The starting design was a 78-residue minibinder modelled against the HTH-type transcriptional regulator ZntR homolog from Sutterellaceae. Every structure and every effect on binding described here came from computation, not from an experiment.

Target sequence: MRIGELAKATGIPVETIRWYETKGLMPPAVRSDNNYRVYGEPHLERLRFIRHCRSLDISLEAIAKLLNFDAADKTQAEAVHALIAEQVNAISRRIKELQLLREHLLALALRCHGHKDGEHCGILEGLEADAKDGQCRCGIPETTLALEDIHAVGSQKGLKFDTPAR

Starting binder: GGQFNNFDSPEEEFEEPDEQFFEDVFEHFPLSASVEEVTDYFARVVRDNLGMRVTDEFYDFSRRELEVLWAEWQRRNQ

Co-folded model of the target and the binder:
Amino acid sequence: MRIGELAKATGIPVETIRWYETKGLMPPAVRSDNNYRVYGEPHLERLRFIRHCRSLDISLEAIAKLLNFDAADKTQAEAVHALIAEQVNAISRRIKELQLLREHLLALALRCHGHKDGEHCGILEGLEADAKDGQCRCGIPETTLALEDIHAVGSQKGLKFDTPAR
Amino acid sequence: GGQFNNFDSPEEEFEEPDEQFFEDVFEHFPLSASVEEVTDYFARVVRDNLGMRVTDEFYDFSRRELEVLWAEWQRRNQ
């Protein structure tokens, strides 16, 4: 099949397929007697493998190593395990970053808990005060938020943050 | 062909895509599309398919480069 048909069959854009070819990730394409590049089942299988690895955020460099993997080589088996462990660690770091962001937003929401009576929400006042302070003094350090309250909300007593009325 | 970009510029830390790459990208869009739409797609391809980090600086540089290339494409195809 031609590259356009290969792209349609895999859902991978033509420009991406060509990029993978320039990076040496694809089997060689055979030229037909009519000078067209001909792709087949090995190319389909390769593209599906690459797409799956990319969905797990595995780099093209790491994919190249996987493609040269010799199952009889214990050193390569250890390298594959290390690659997966690195991806798990990267995801864990991102989860921690998002959790910190969530805790900051919850702290802002808690500032508004007791000021609903015709006054502006403390969220806007907190954001404005932090901006006007001119110094990076985080107005809500994790220790000031009472670490037990954050951990109790997020980890041990339930996943949902209770609204101020609850 | 054998050039990686129209400007033959190597300073952007990675192998730059060639002219065919950008033409294949541009074919996804009607000529009325904004350069921002084209840049957003390019950034997604680079991040998701090519596995490169897309910083704000990379995005801004790409937008400036695509502004030139996209305008040329629009002119050629009108």

The binder gathered F21, D24, V25, H28 and Y41, from its second and third helices, around target E15. Binder Q20 and D24 met target R18, while binder F14, P17, L50 and M52 lay against target W19. At the end of the third helix, binder R47, D48 and N49 hydrogen-bonded to a patch formed by target T16, Y20 and R54. The binder's own E15 paired with target K23.

Each trial made substitutions in the best binder so far, called the template.

## Trial 1: N49T

Relative to the template, N49T was predicted to strongly disfavor complex formation. Binder N49 had rested against target T16 and hydrogen-bonded to it, with a backbone hydrogen bond to target Y20 as well. The variant could not be placed confidently. Threonine is also polar, but its shorter, branched side chain may not reproduce the geometry of an asparagine amide. The template stayed.

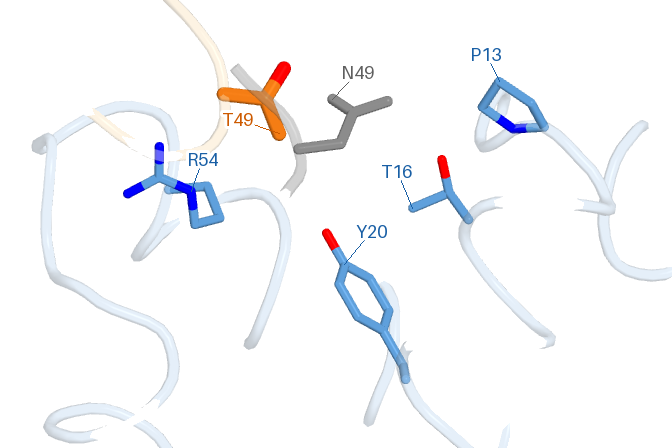
N49T laid onto the earlier pose near target P13, T16, Y20 and R54, with the old side chain gray, the new one orange and target residues blue. The close-ups each come from a single predicted structure, whose polar contacts are dashed; the discussion ignores those that don't recur across predictions.

## Trial 2: Q3F/N5Y

Q3F/N5Y was flagged in the modelling as probably tighter, and became the template. The binder shifted on the target, yet neither loop position held a steady contact before or after turning aromatic. The contacts did not explain the gain, and neither substitution was tested alone.

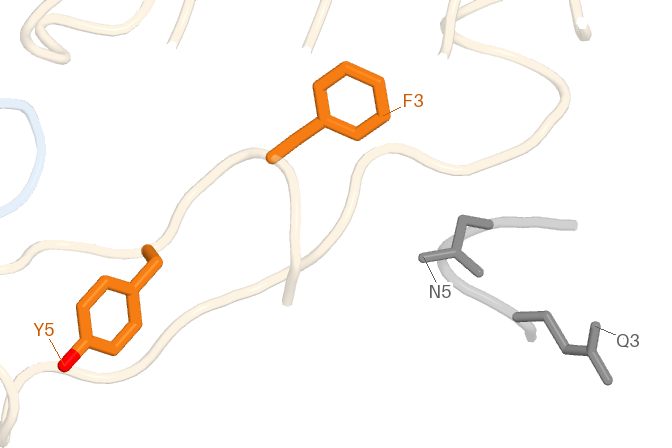
Q3F/N5Y, with the old binder laid onto the new pose and no target residue near enough to draw.

## Trial 3: N49G

The computed guess was that N49G greatly weakened binding, and it was dropped. In a shifted pose, glycine kept the backbone hydrogen bond to target Y20 but lost both the packing and the hydrogen bond with target T16. This suggested that the asparagine side chain mattered, though glycine's flexibility could also have loosened the helix.

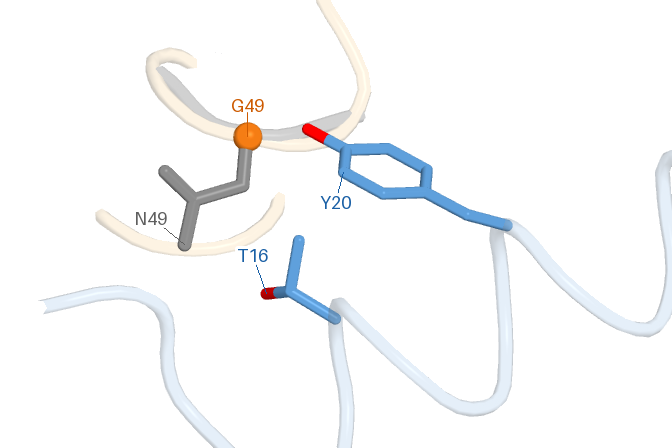
N49G beside target T16 and Y20, with the old binder laid onto the new pose.

## Trial 4: R47Y

The R47Y variant was predicted to bind far less strongly and was set aside. Binder R47 had made a backbone hydrogen bond to target R54, and with tyrosine no reliable pose emerged. A backbone bond can in principle survive a change of side chain, so that contact alone did not account for the loss.

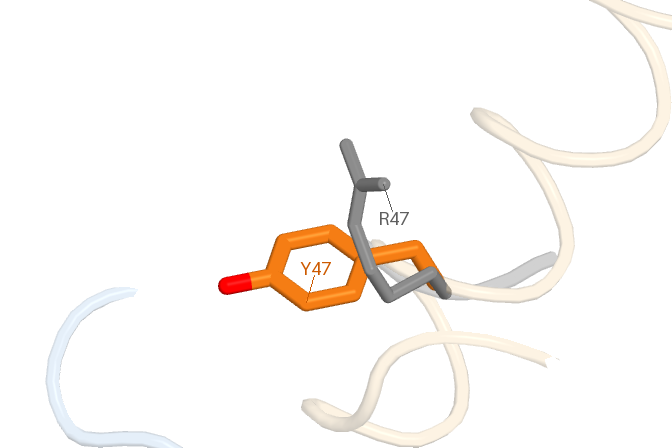
R47Y laid onto the earlier pose, with no target residue near enough to draw.

## Trial 5: E12S/E13Q/P17A/V25M

The modelled consequence of E12S/E13Q/P17A/V25M was much weaker binding. The pose moved, and alanine lost the contact that binder P17 had made with target W19. Methionine at 25 still touched target E15, serine at 12 removed a negative charge near target E61, and position 13 had no steady contact either way. Lost tryptophan packing or a poorer fit at 25 may have outweighed any relief from repulsion. None of these substitutions was kept.

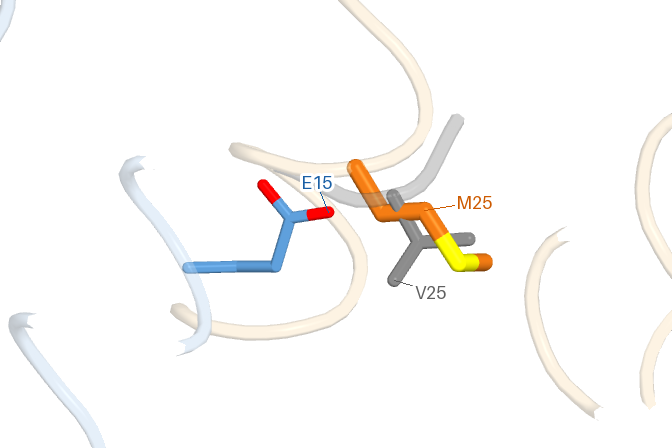
V25M beside target E15.

## Trial 6: P17F

The P17F variant seemed, in the prediction, to bind more strongly than the template, and it was carried forward with Q3F/N5Y. Like proline, phenylalanine lay against target W19, but its aromatic ring plausibly offered the indole a broader surface. The pose also shifted, and binder E12 no longer sat near the like charge of target E61, which may have helped.

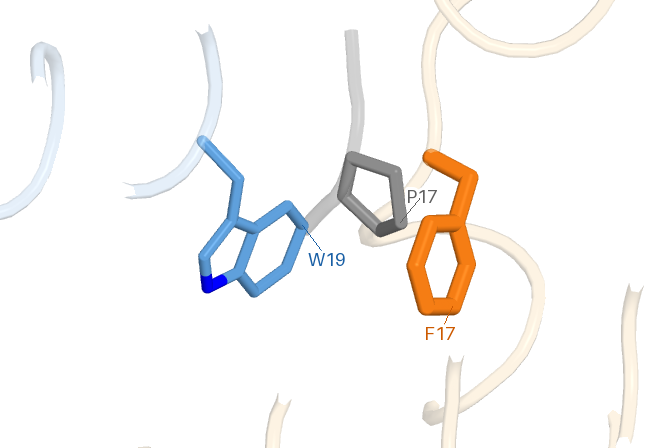
P17F beside target W19.

## Trial 7: Q20E

Relative to the template, Q20E appeared to leave predicted complex formation about the same. Glutamate preserved glutamine's packing against target R18 and added a salt bridge, while binder F4 gained contact with target E61. An exposed ion pair may barely repay the cost of shedding water, which could explain why this one brought no clear benefit. Q20 stayed.

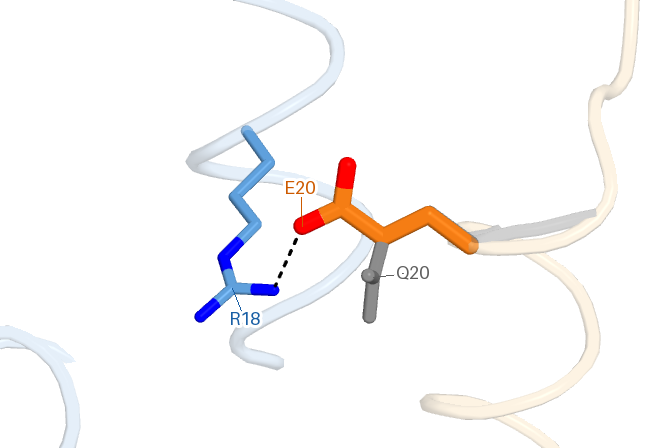
Q20E beside target R18, with the old binder laid onto the new pose.

## Trial 8: F3P/E15A/N49E/L50F

F3P/E15A/N49E/L50F was flagged as probably far looser in the computed complex, and was discarded. As the pose shifted, binder position 3 moved from target K23 and E61 to W19 and L60. Binder F50 reached target T16 and L60 as well as W19, D24 picked up target V14, and binder position 15 still lacked a steady contact.

Glutamate at 49, however, only packed against target P13 and T16, without the hydrogen bonds to T16 and Y20. The backbone bonds from binder R47 and D48 to target R54 vanished too. New packing apparently could not replace this polar network.

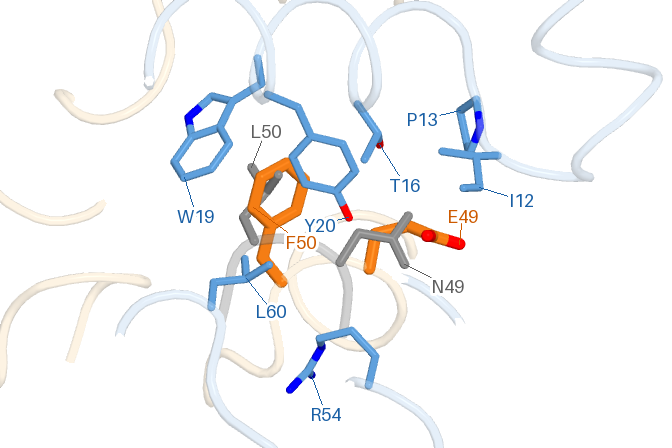
N49E and L50F among target I12, P13, T16, W19, Y20, R54 and L60.

## Trial 9: V25R

The prediction for V25R was a large weakening of binding, so valine stayed. Binder V25 had sat against target E15, and the arginine variant found no dependable pose. A positive charge beside a glutamate sounds attractive, but this spot may have had room only for a compact side chain.

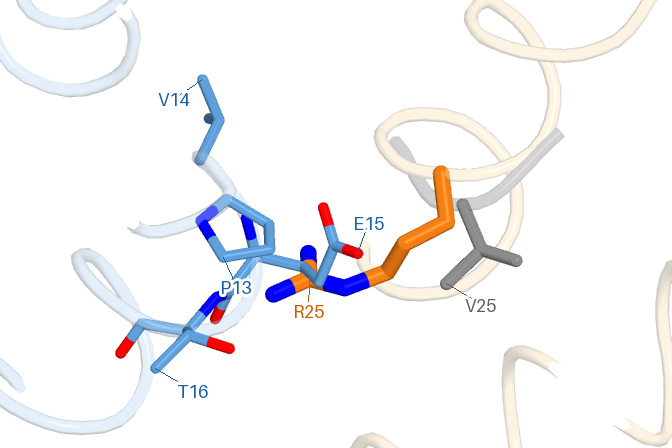
V25R laid onto the earlier pose near target P13, V14, E15 and T16.

## Trial 10: Q20T/D48V

The Q20T/D48V variant was expected to bind about as strongly as the template, and was not adopted. Threonine at 20 only grazed target R18, where glutamine had packed, and valine at 48 retained the backbone hydrogen bond to target R54. Neither original side chain seemed essential.

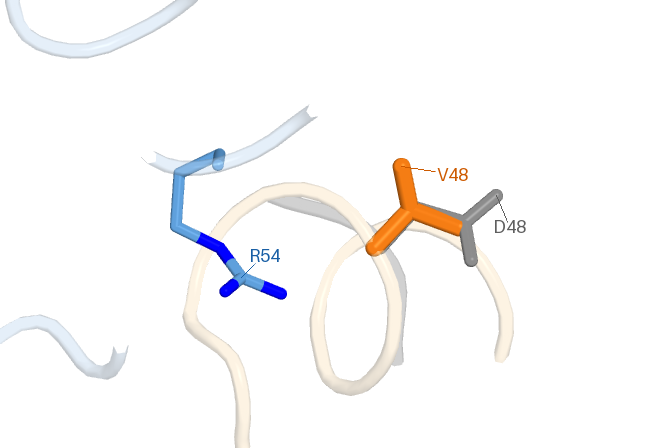
D48V beside target R54.

## Trial 11: Q20H/D24E

The predicted consequence of Q20H/D24E was weakened binding, leaving the template unchanged. Histidine at 20 lost steady contact with target R18. Glutamate at 24 lay against target V14 and E15, but gave up aspartate's salt bridge to R18 and brought its charge close to that of E15. Since position 20 had tolerated other changes, trading attraction for repulsion at 24 was the likelier cause, though it was not isolated.

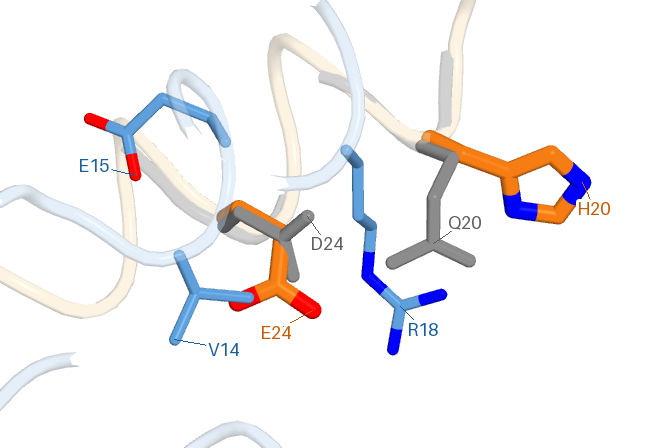
D24E and Q20H near target V14, E15 and R18.

## Trial 12: F3L/F4Q/Y41G/N49L

It seemed from the modelling that F3L/F4Q/Y41G/N49L bound far less strongly, and it was rejected. In the template, binder F3 had touched target K23 and E61, and F4 had touched target W19, K23 and L60. Binder Y41 had hydrogen-bonded to target E15, and N49 to target T16 and Y20. With so much changed and no trustworthy pose, the loss could not be assigned to any one substitution.

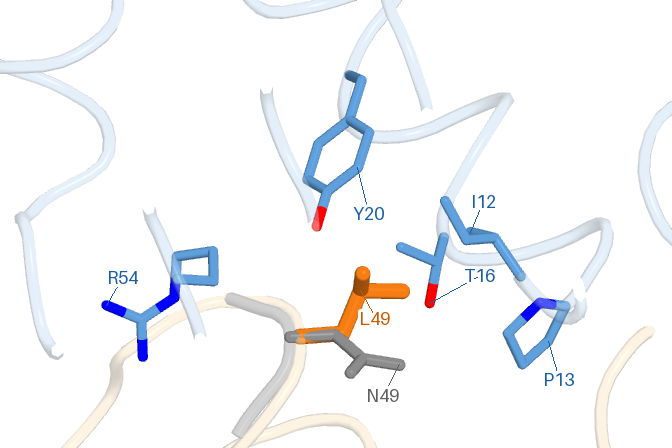
N49L laid onto the earlier pose near target I12, P13, T16, Y20 and R54.

## Trial 13: Y41Q

Compared with the template, Y41Q was computed to disfavor complex formation heavily. Binder Y41 had both leaned on target E15 and hydrogen-bonded to it, whereas glutamine made no lasting contact. Glutamine can donate hydrogen bonds too, but it probably lacked the reach and rigid support of the tyrosine ring. Y41 was retained.

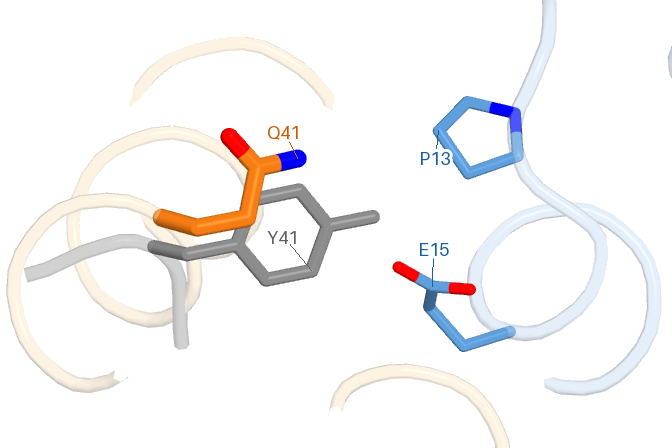
Y41Q near target P13 and E15.

## Trial 14: F3L/F14W/D56P/V68R

F3L/F14W/D56P/V68R was flagged by the prediction as probably tighter, and the whole set entered the template. Leucine at 3 kept the contact with target K23 and exchanged target E61 for L60, a natural hydrophobic partner. Nearby, binder F4 gained packing with target E61, and Y5 now touched target W19 and hydrogen-bonded to it.

Binder positions 14, 56 and 68 had no steady target contact before or after. A better-seated N-terminal loop was a plausible explanation, but any of the substitutions could have contributed.

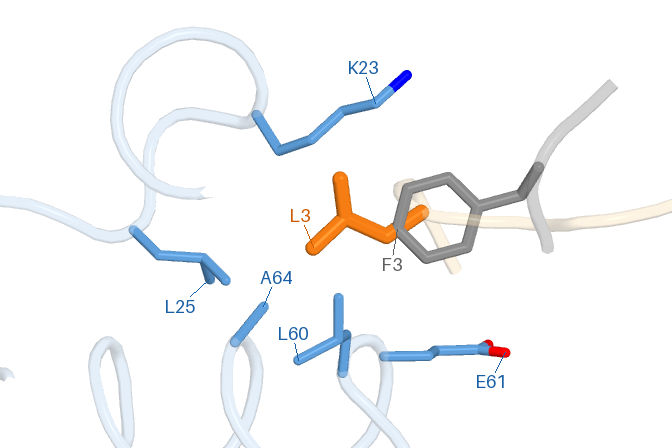
F3L near target K23, L25, L60, E61 and A64, with the old binder laid onto the new pose.

## Trial 15: V25N/R47L

The computed expectation was that V25N/R47L sharply weakened binding, and the pair was dropped. No convincing pose remained to show what became of binder V25's packing against target E15 or R47's backbone bond to target R54. Both positions had already been sensitive to single substitutions, so either could have been responsible.

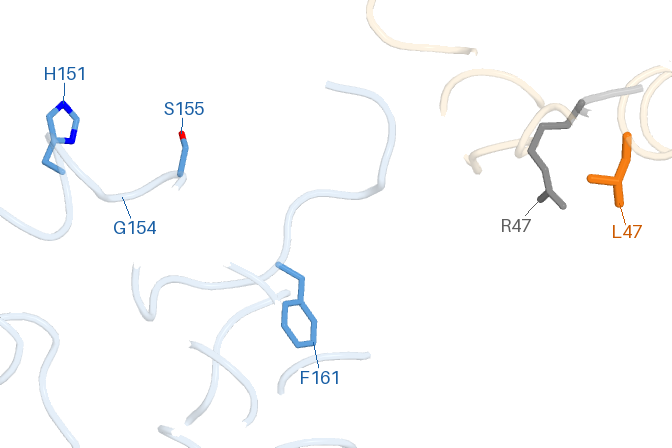
R47L with target H151, G154, S155 and F161.

## Trial 16: E16K

The E16K variant probably bound about as strongly as the template, according to the prediction. Binder E16 had packed against target W19 and formed a salt bridge with target K23, while lysine merely brushed W19. The pose shifted, and binder F4 lost target E61 while Y5 lost W19. The contacts did not explain why these losses cost so little. E16 stayed.

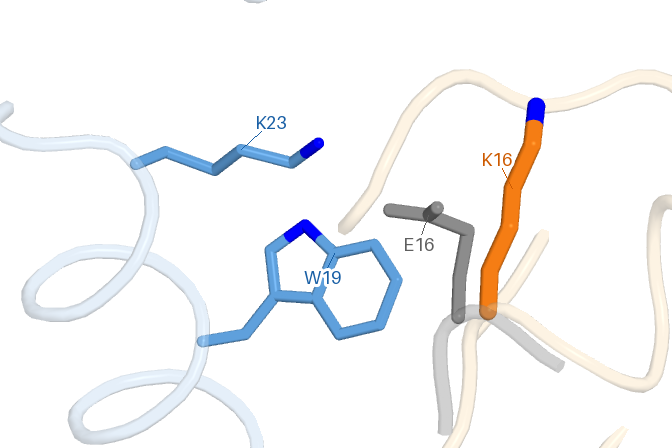
E16K near target W19 and K23.

## Trial 17: Y5W/R47K/N49A/V54A

The consequence of Y5W/R47K/N49A/V54A was weaker predicted binding, and the template stood. In a shifted pose, tryptophan at 5 touched target W19 and L60 but lacked tyrosine's hydrogen bond, and binder E16 lost its packing against W19. Alanine at 49 kept the backbone bond to target Y20 while losing T16. Lysine at 47 preserved the backbone bond to target R54, and binder position 54 remained without steady contact. The missing hydrogen bonds at 5 and 49 were reasonable suspects.

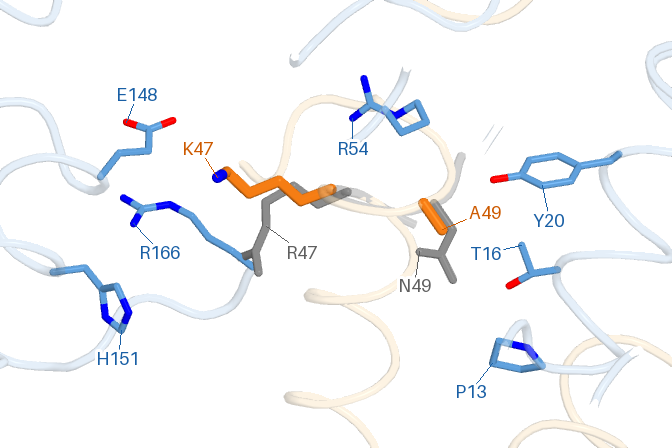
N49A and R47K with target P13, T16, Y20, R54, E148, H151 and R166.

## Trial 18: T55S

The T55S variant seemed to bind about as strongly as the template in the modelled complex, and was not kept. Neither threonine nor serine at this binder loop position held a steady target contact, so removing a methyl group presumably changed little.

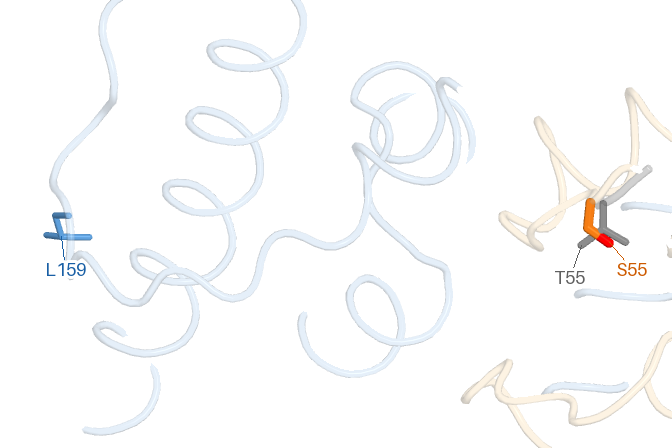
T55S with target L159.

## What the predictions favored

The best design came from trial 14 and was predicted to bind far better than the start, with a confidently modelled interface. It carried Q3L/N5Y/F14W/P17F/D56P/V68R.

Final binder: GGLFYNFDSPEEEWEEFDEQFFEDVFEHFPLSASVEEVTDYFARVVRDNLGMRVTPEFYDFSRRELERLWAEWQRRNQ

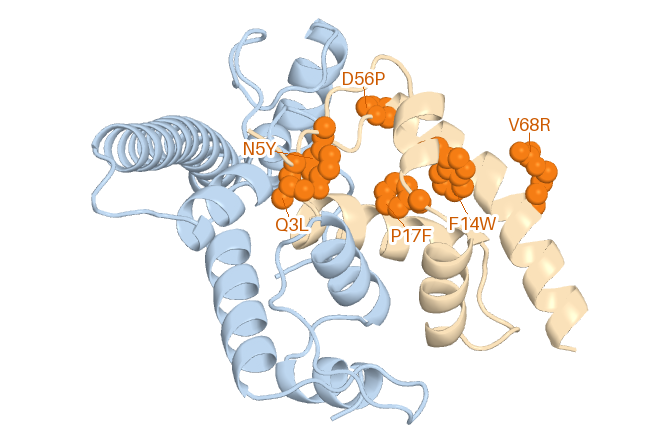
The whole final complex, with the target pale blue, the binder pale orange and side chains that differ from the start as orange spheres.

The predictions favored aromatic and hydrophobic side chains around target W19, supplied by binder Y5, F17, F21, L50 and M52. Phenylalanine at 17 was the only gain isolated by a single substitution. Beside this patch, binder L3 and F4 extended the packing to target K23, L60 and E61.

Around target E15, the favored arrangement was a compact valine at binder 25, hydrogen bonds from Y41 and the untested H28, and a short aspartate at 24 paired with target R18. Near target T16, Y20 and R54, it was asparagine at binder 49 alongside the backbone bonds of 47 and 48. Arginine was the safest choice at 47, although lysine kept its contact.

The changes to avoid were replacing N49, which fared worse in every variant that did so, shortening Y41, and putting arginine at 25 or tyrosine at 47. Binder positions 16, 20, 48 and 55 accepted some substitutions without clear gain. Overall, the predictions favored preserving the polar contacts of the second and third helices while building up packing around target W19.